Designing a minibinder against a bacterial DUF4365 domain-containing protein

Target sequence: MKASDATRKLSATQIGAIAENLIANELMIESKGRLSPFQPVADDDGIDVLIYDKDTGKAVPIQIKARTNTVRKRGSTERGNIAHFIIKKSTHRNDRHALLLCVLLSPDLRSTQRAWLMPLNALHDLATVRESTYVVRASKLTSSNDKYKKFRCENIAEISRLLIRYFEGECLPNTHFNFQAR

Starting binder sequence: SEAKRRQRREDVALLKERLEELLAAGRITPEVKARILEEGTKIAPAIVETGANVDGRALVRLITAKLTREFQ

All structures and binding outcomes described here were computed, not measured.

The starting binder served as the template, the best design so far, on which replacements were made. The first design carried Leu62Ile/Lys66Phe in helix 3. Leu62 had packed on target Pro40, while Lys66 lay against target Ser36 and Phe38 and hydrogen-bonded to the Pro37 backbone. With these replacements, predicted binding weakened sharply. No reliable pose emerged, so the cause was unclear, though a rigid aromatic ring may have fitted poorly at 66.

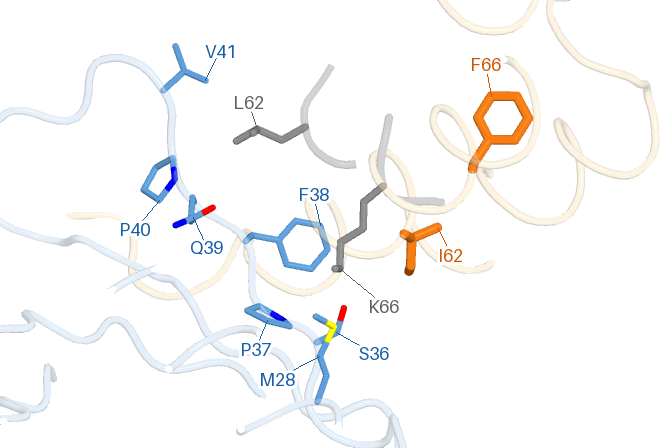
Leu62Ile/Lys66Phe laid onto the template's pose near target Ser36 to Val41, with old side chains gray, new ones orange and target residues blue. Only one of the repeated predictions is pictured each time, with dashes for its possible hydrogen bonds; the text counts only contacts that most of the models share.

Leu62Ser/Lys66Gln changed the same two residues facing target Ser36 to Pro40. This variant was predicted to be better able to bind, and it became the template. Ser62 hydrogen-bonded to the backbone of target Gln39, and Gln66 packed on Pro37 and Phe38. Elsewhere, binder Val54 met target Pro40, binder Ile63 met Phe38, and binder Glu70 gained a hydrogen bond to Ser36. The smaller side chains may together have let the helix settle closer.

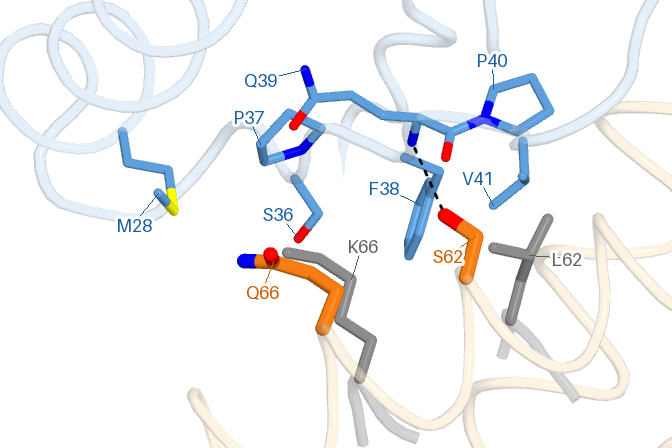
Leu62Ser/Lys66Gln beside target Pro37, Phe38, Gln39 and Pro40.

Lys4Arg/Ala46Tyr altered binder Lys4, in helix 1 near the like charge of target Arg182, and Ala46, in helix 2 against target Tyr52. Once these were introduced, the design became a far weaker binder in the prediction. It had no dependable pose. Tyrosine may have been too large for the alanine's space, although its effect could not be separated from the arginine's.

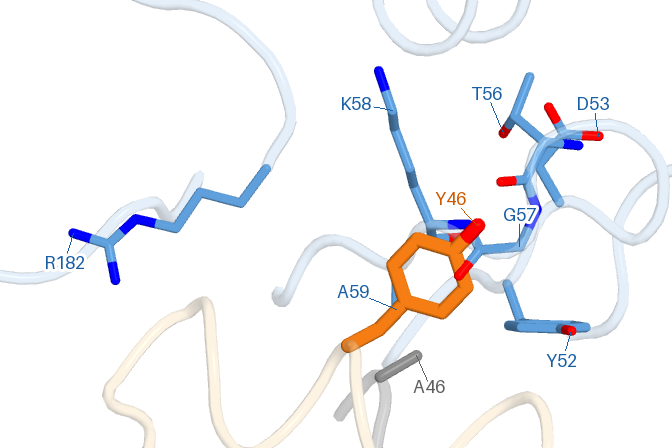
Ala46Tyr laid onto the template's pose near target Tyr52, Gly57 and Ala59.

Val54Lys replaced a binder loop residue that packed on target Pro40. The variant was expected to bind much less avidly than the template. It could not be placed with confidence, but a long, charged side chain was probably a poor substitute for a compact nonpolar one against the proline ring.

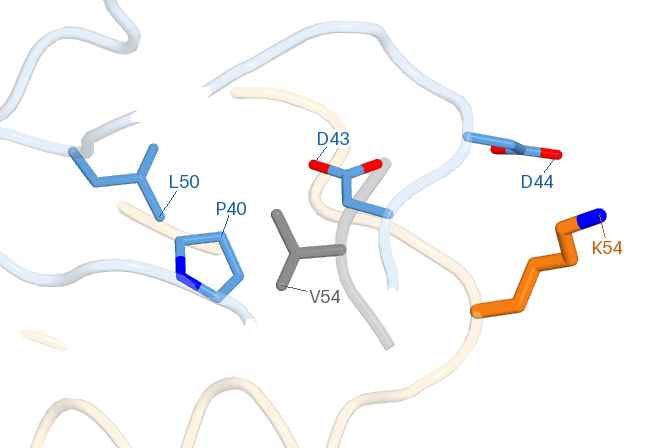
Val54Lys laid onto the template's pose near target Pro40, Asp43 and Asp44.

Ala52Val enlarged a residue of the same binder loop, one resting on target Pro61. The predicted affinity exceeded that of the template, and the replacement was kept. Valine touched the same proline, and its two methyl groups probably filled that nonpolar space more fully.

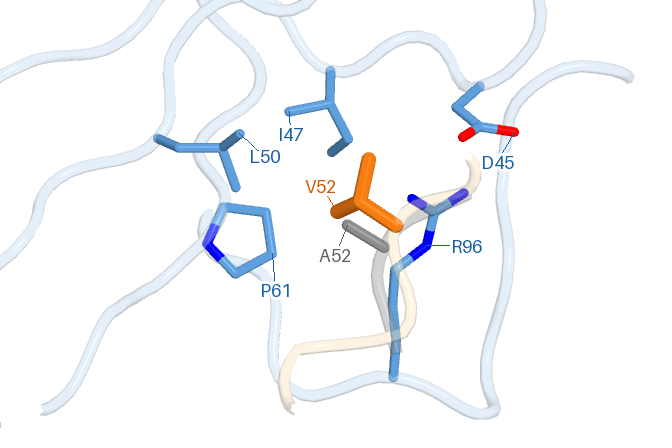
Ala52Val beside target Leu50 and Pro61.

Val52Ile/Ser62Gln lengthened both that valine on target Pro61 and the serine bonded to the target Gln39 backbone. Versus the template, this design was predicted to bind far worse. Yet Ile52 reached target Leu50 as well as Pro61, Gln62 kept the hydrogen bond while also packing on Gln39, and binder Glu39 bonded to target Tyr52. These added contacts did not explain the loss.

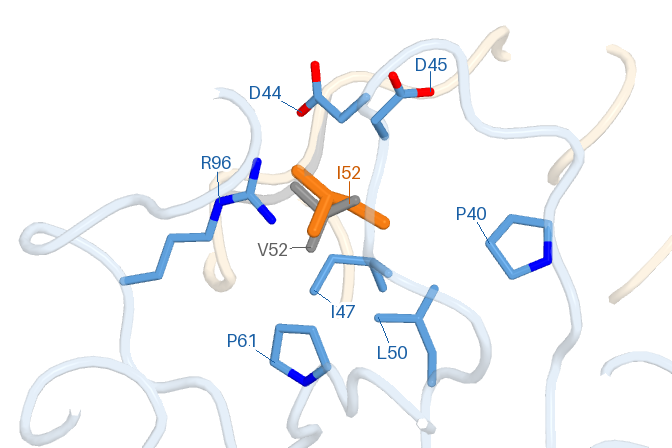
Val52Ile beside target Ile47, Leu50 and Pro61.

Ile47Tyr changed a helix 2 residue of the binder that packed on target Phe38 and Leu50. With tyrosine there, modelled binding weakened. The ring retained Leu50, which binder Thr50 now also touched, but lost Phe38. A branched aliphatic side chain apparently bridged these two hydrophobic residues better than a flat ring did.

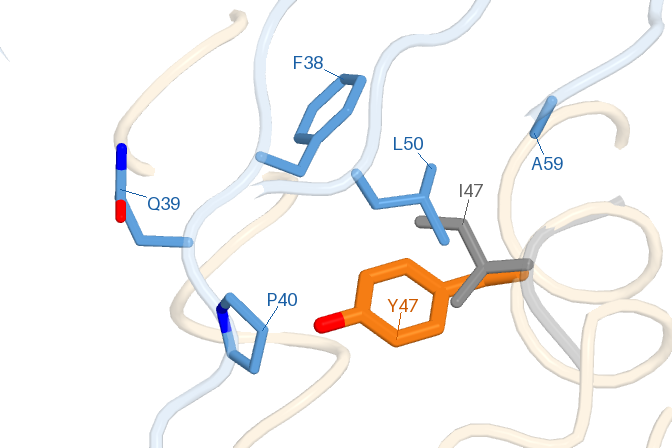
Ile47Tyr beside target Phe38 and Leu50.

Gln66Arg/Glu70Asp acted on helix 3. Gln66 had packed on target Pro37 and Phe38, and Glu70 had made a hydrogen bond to target Ser36 and a salt bridge with target Lys54. The pair was predicted to leave the binder much less able to bind. Arg66 kept its packing and added target Met28, but Asp70 held no lasting contact. Aspartate, one carbon shorter, probably could not reach its partners, though arginine may have shared the blame.

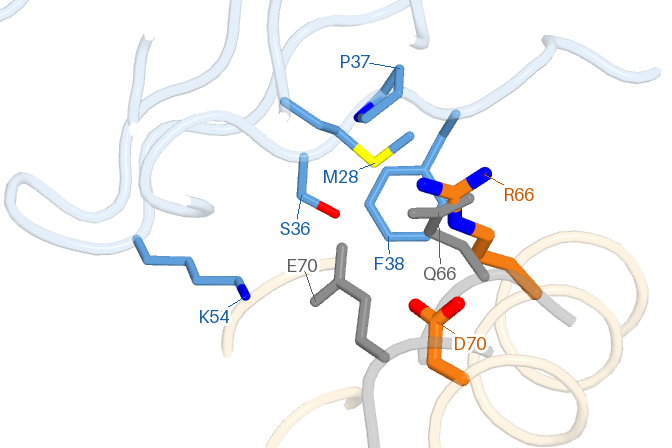
Gln66Arg/Glu70Asp near target Met28, Ser36, Pro37, Phe38 and Lys54.

Val52Leu/Val54Pro returned to the binder loop, where Val52 sat on target Pro61 and Val54 now only grazed target Ala42. Once both were introduced, the design became a much weaker binder by prediction. The pose shifted: Leu52 left Pro61 for target Asp45, Ile47 and Leu50, and Pro54 made no stable contact. The longer leucine, the constrained proline or both may have unseated the loop.

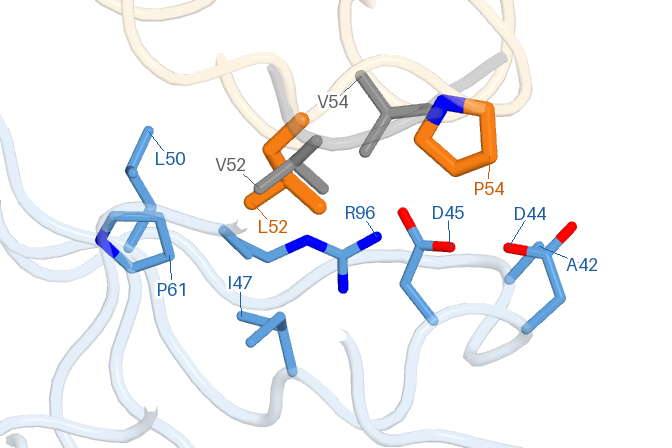
Val52Leu/Val54Pro near target Ala42, Asp45, Ile47, Leu50 and Pro61.

Glu70Arg reversed the charge of the binder residue paired with target Ser36 and Lys54. This variant was expected to bind far less avidly than the template. Arg70 still hydrogen-bonded to Ser36, and binder Gln66 traded its packing on target Pro37 for a hydrogen bond to that backbone. The salt bridge, however, gave way to two neighboring positive charges, the likely cause of the loss.

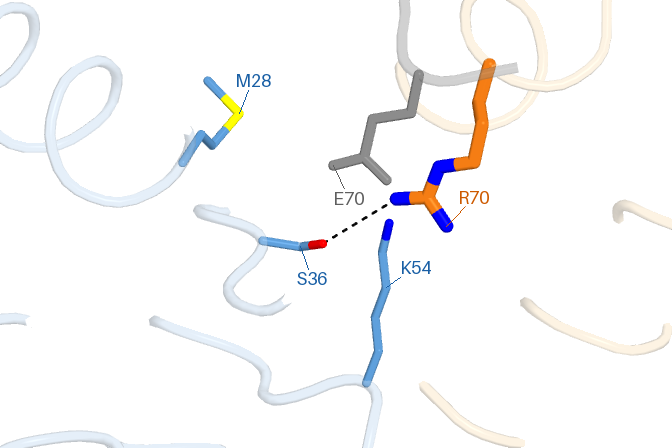
Glu70Arg beside target Ser36 and Lys54.

Ile47Thr/Glu70Asp shortened the binder's isoleucine on target Phe38 and Leu50, along with its glutamate at target Ser36 and Lys54. The computed affinity trailed that of the template by a wide margin. No trustworthy pose was found. Threonine offered less nonpolar surface and aspartate less reach, so either could have been responsible.

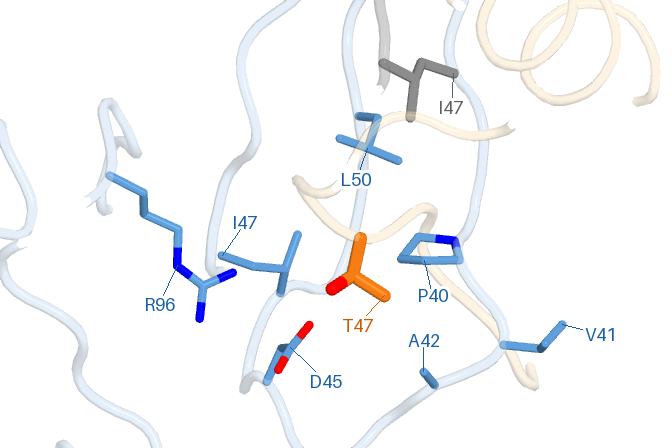
Ile47Thr laid onto the template's pose near target Pro40, Val41 and Leu50.

Ile43Leu/Ala46Met changed two helix 2 residues that packed on target Tyr52, with Ile43 also touching Phe38. Versus the template, the pair was predicted to bind much worse, and its position on the target was uncertain. Both designs with a larger residue at 46 had now fared badly, suggesting little room there, although neither tested that change alone.

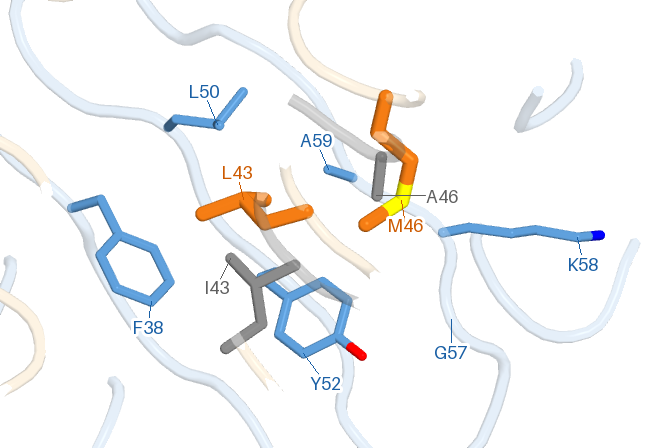
Ile43Leu/Ala46Met near target Phe38, Tyr52 and Ala59.

Glu49Ala/Asn53Pro replaced a helix 2 glutamate with no lasting target contact and a loop asparagine whose backbone hydrogen-bonded to target Asp45. With these replacements, predicted binding improved, and the design became the template. Ala49 made no steady contact either, and Pro53 gave up the hydrogen bond and only brushed target Val41, Ala42 and Arg96. The contacts did not account for the gain. Proline may have stiffened the loop, or alanine may have stabilized the helix.

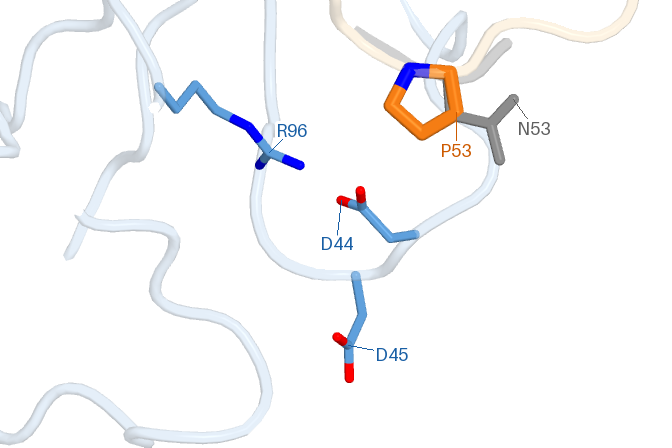
Asn53Pro near target Asp44, Asp45 and Arg96.

Ile47Leu/Val52Ser altered the binder's contacts with target Phe38 and Leu50 and with target Pro61, respectively. The variant was predicted to be far less able to bind, and it yielded no convincing pose. Serine removed nonpolar bulk and leucine moved the side chain's branch point, so either might have loosened the hydrophobic fit.

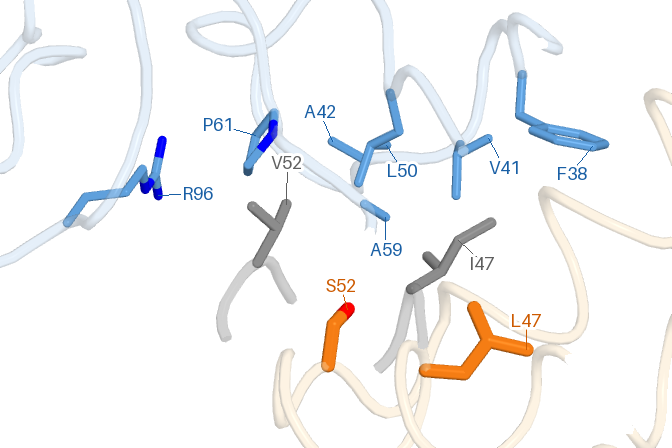
Ile47Leu/Val52Ser laid onto the template's pose near target Phe38, Leu50 and Pro61.

Lys4Glu/Ala65Ser changed residues in helices 1 and 3, neither of which consistently touched the target in this template. Once they were introduced, the design was neither a noticeably tighter nor a weaker binder in the prediction, and the template was retained. The new side chains also lacked steady contacts, which probably explained the indifference.

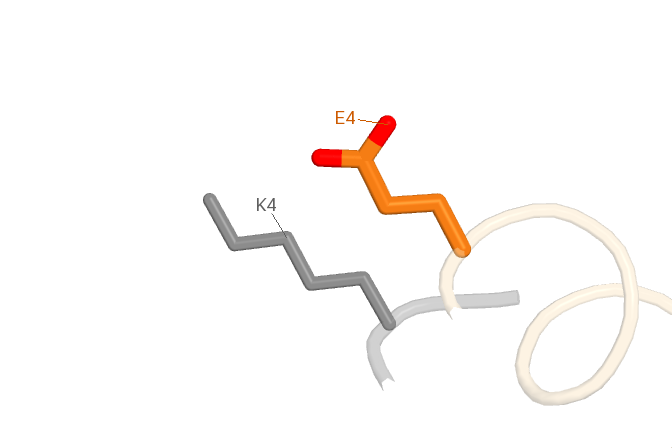
Lys4Glu, with no target residue close enough to be drawn.

Lys4Glu/Lys33Ser paired the same charge reversal with the loss of a helix 2 lysine, again at positions without stable target contacts. The variant was expected to bind about as well as the template, which stayed in place. Neither new residue engaged the target, suggesting that these charges mattered little.

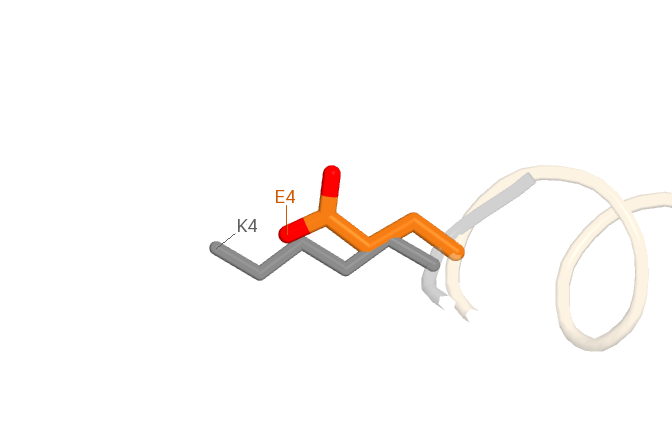
Lys4Glu in the design that also carried Lys33Ser, with no target residue near enough to show.

The best design overall carried Glu49Ala/Ala52Val/Asn53Pro/Leu62Ser/Lys66Gln. It had a confidently modelled interface and was predicted to bind far better than the starting binder.

Final binder sequence: SEAKRRQRREDVALLKERLEELLAAGRITPEVKARILEEGTKIAPAIVATGVPVDGRALVRSITAQLTREFQ

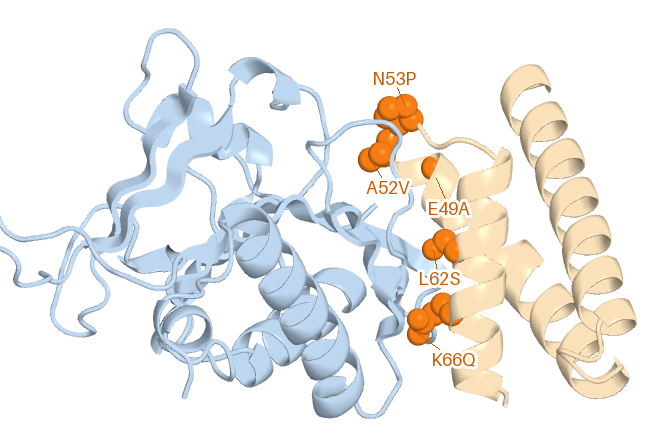
The whole final complex, with the target pale blue, the binder pale orange and the side chains that differ from the start as orange spheres.

Taken together, the predictions favored closely fitted nonpolar side chains over target Phe38, Leu50, Tyr52, Ala59 and Pro61. Helix 2 covered this surface with Ile43, a small Ala46, a branched Ile47 and Thr50. In the binder loop, they favored valine at 52 against target Pro61 and valine at 54, which finally rested on target Val41, with Pro53 between them in the best design. On helix 3, they favored a small, polar Ser62 at the target Gln39 backbone, Ile63 on Phe38, a neutral Gln66 on Pro37 and Phe38, and an acid at 70 long enough to reach target Ser36 and Lys54.

The clearest things to avoid, each tested alone, were tyrosine at binder position 47, lysine at 54 and arginine at 70. Evidence from paired replacements also argued, less firmly, against bulk at 46, larger or polar residues in place of Val52, and aspartate at 70. Positions 4, 33 and 65 tolerated the glutamate and serines tried there. Across the designs, the predictions favored matching shape and charge over simply adding contacts.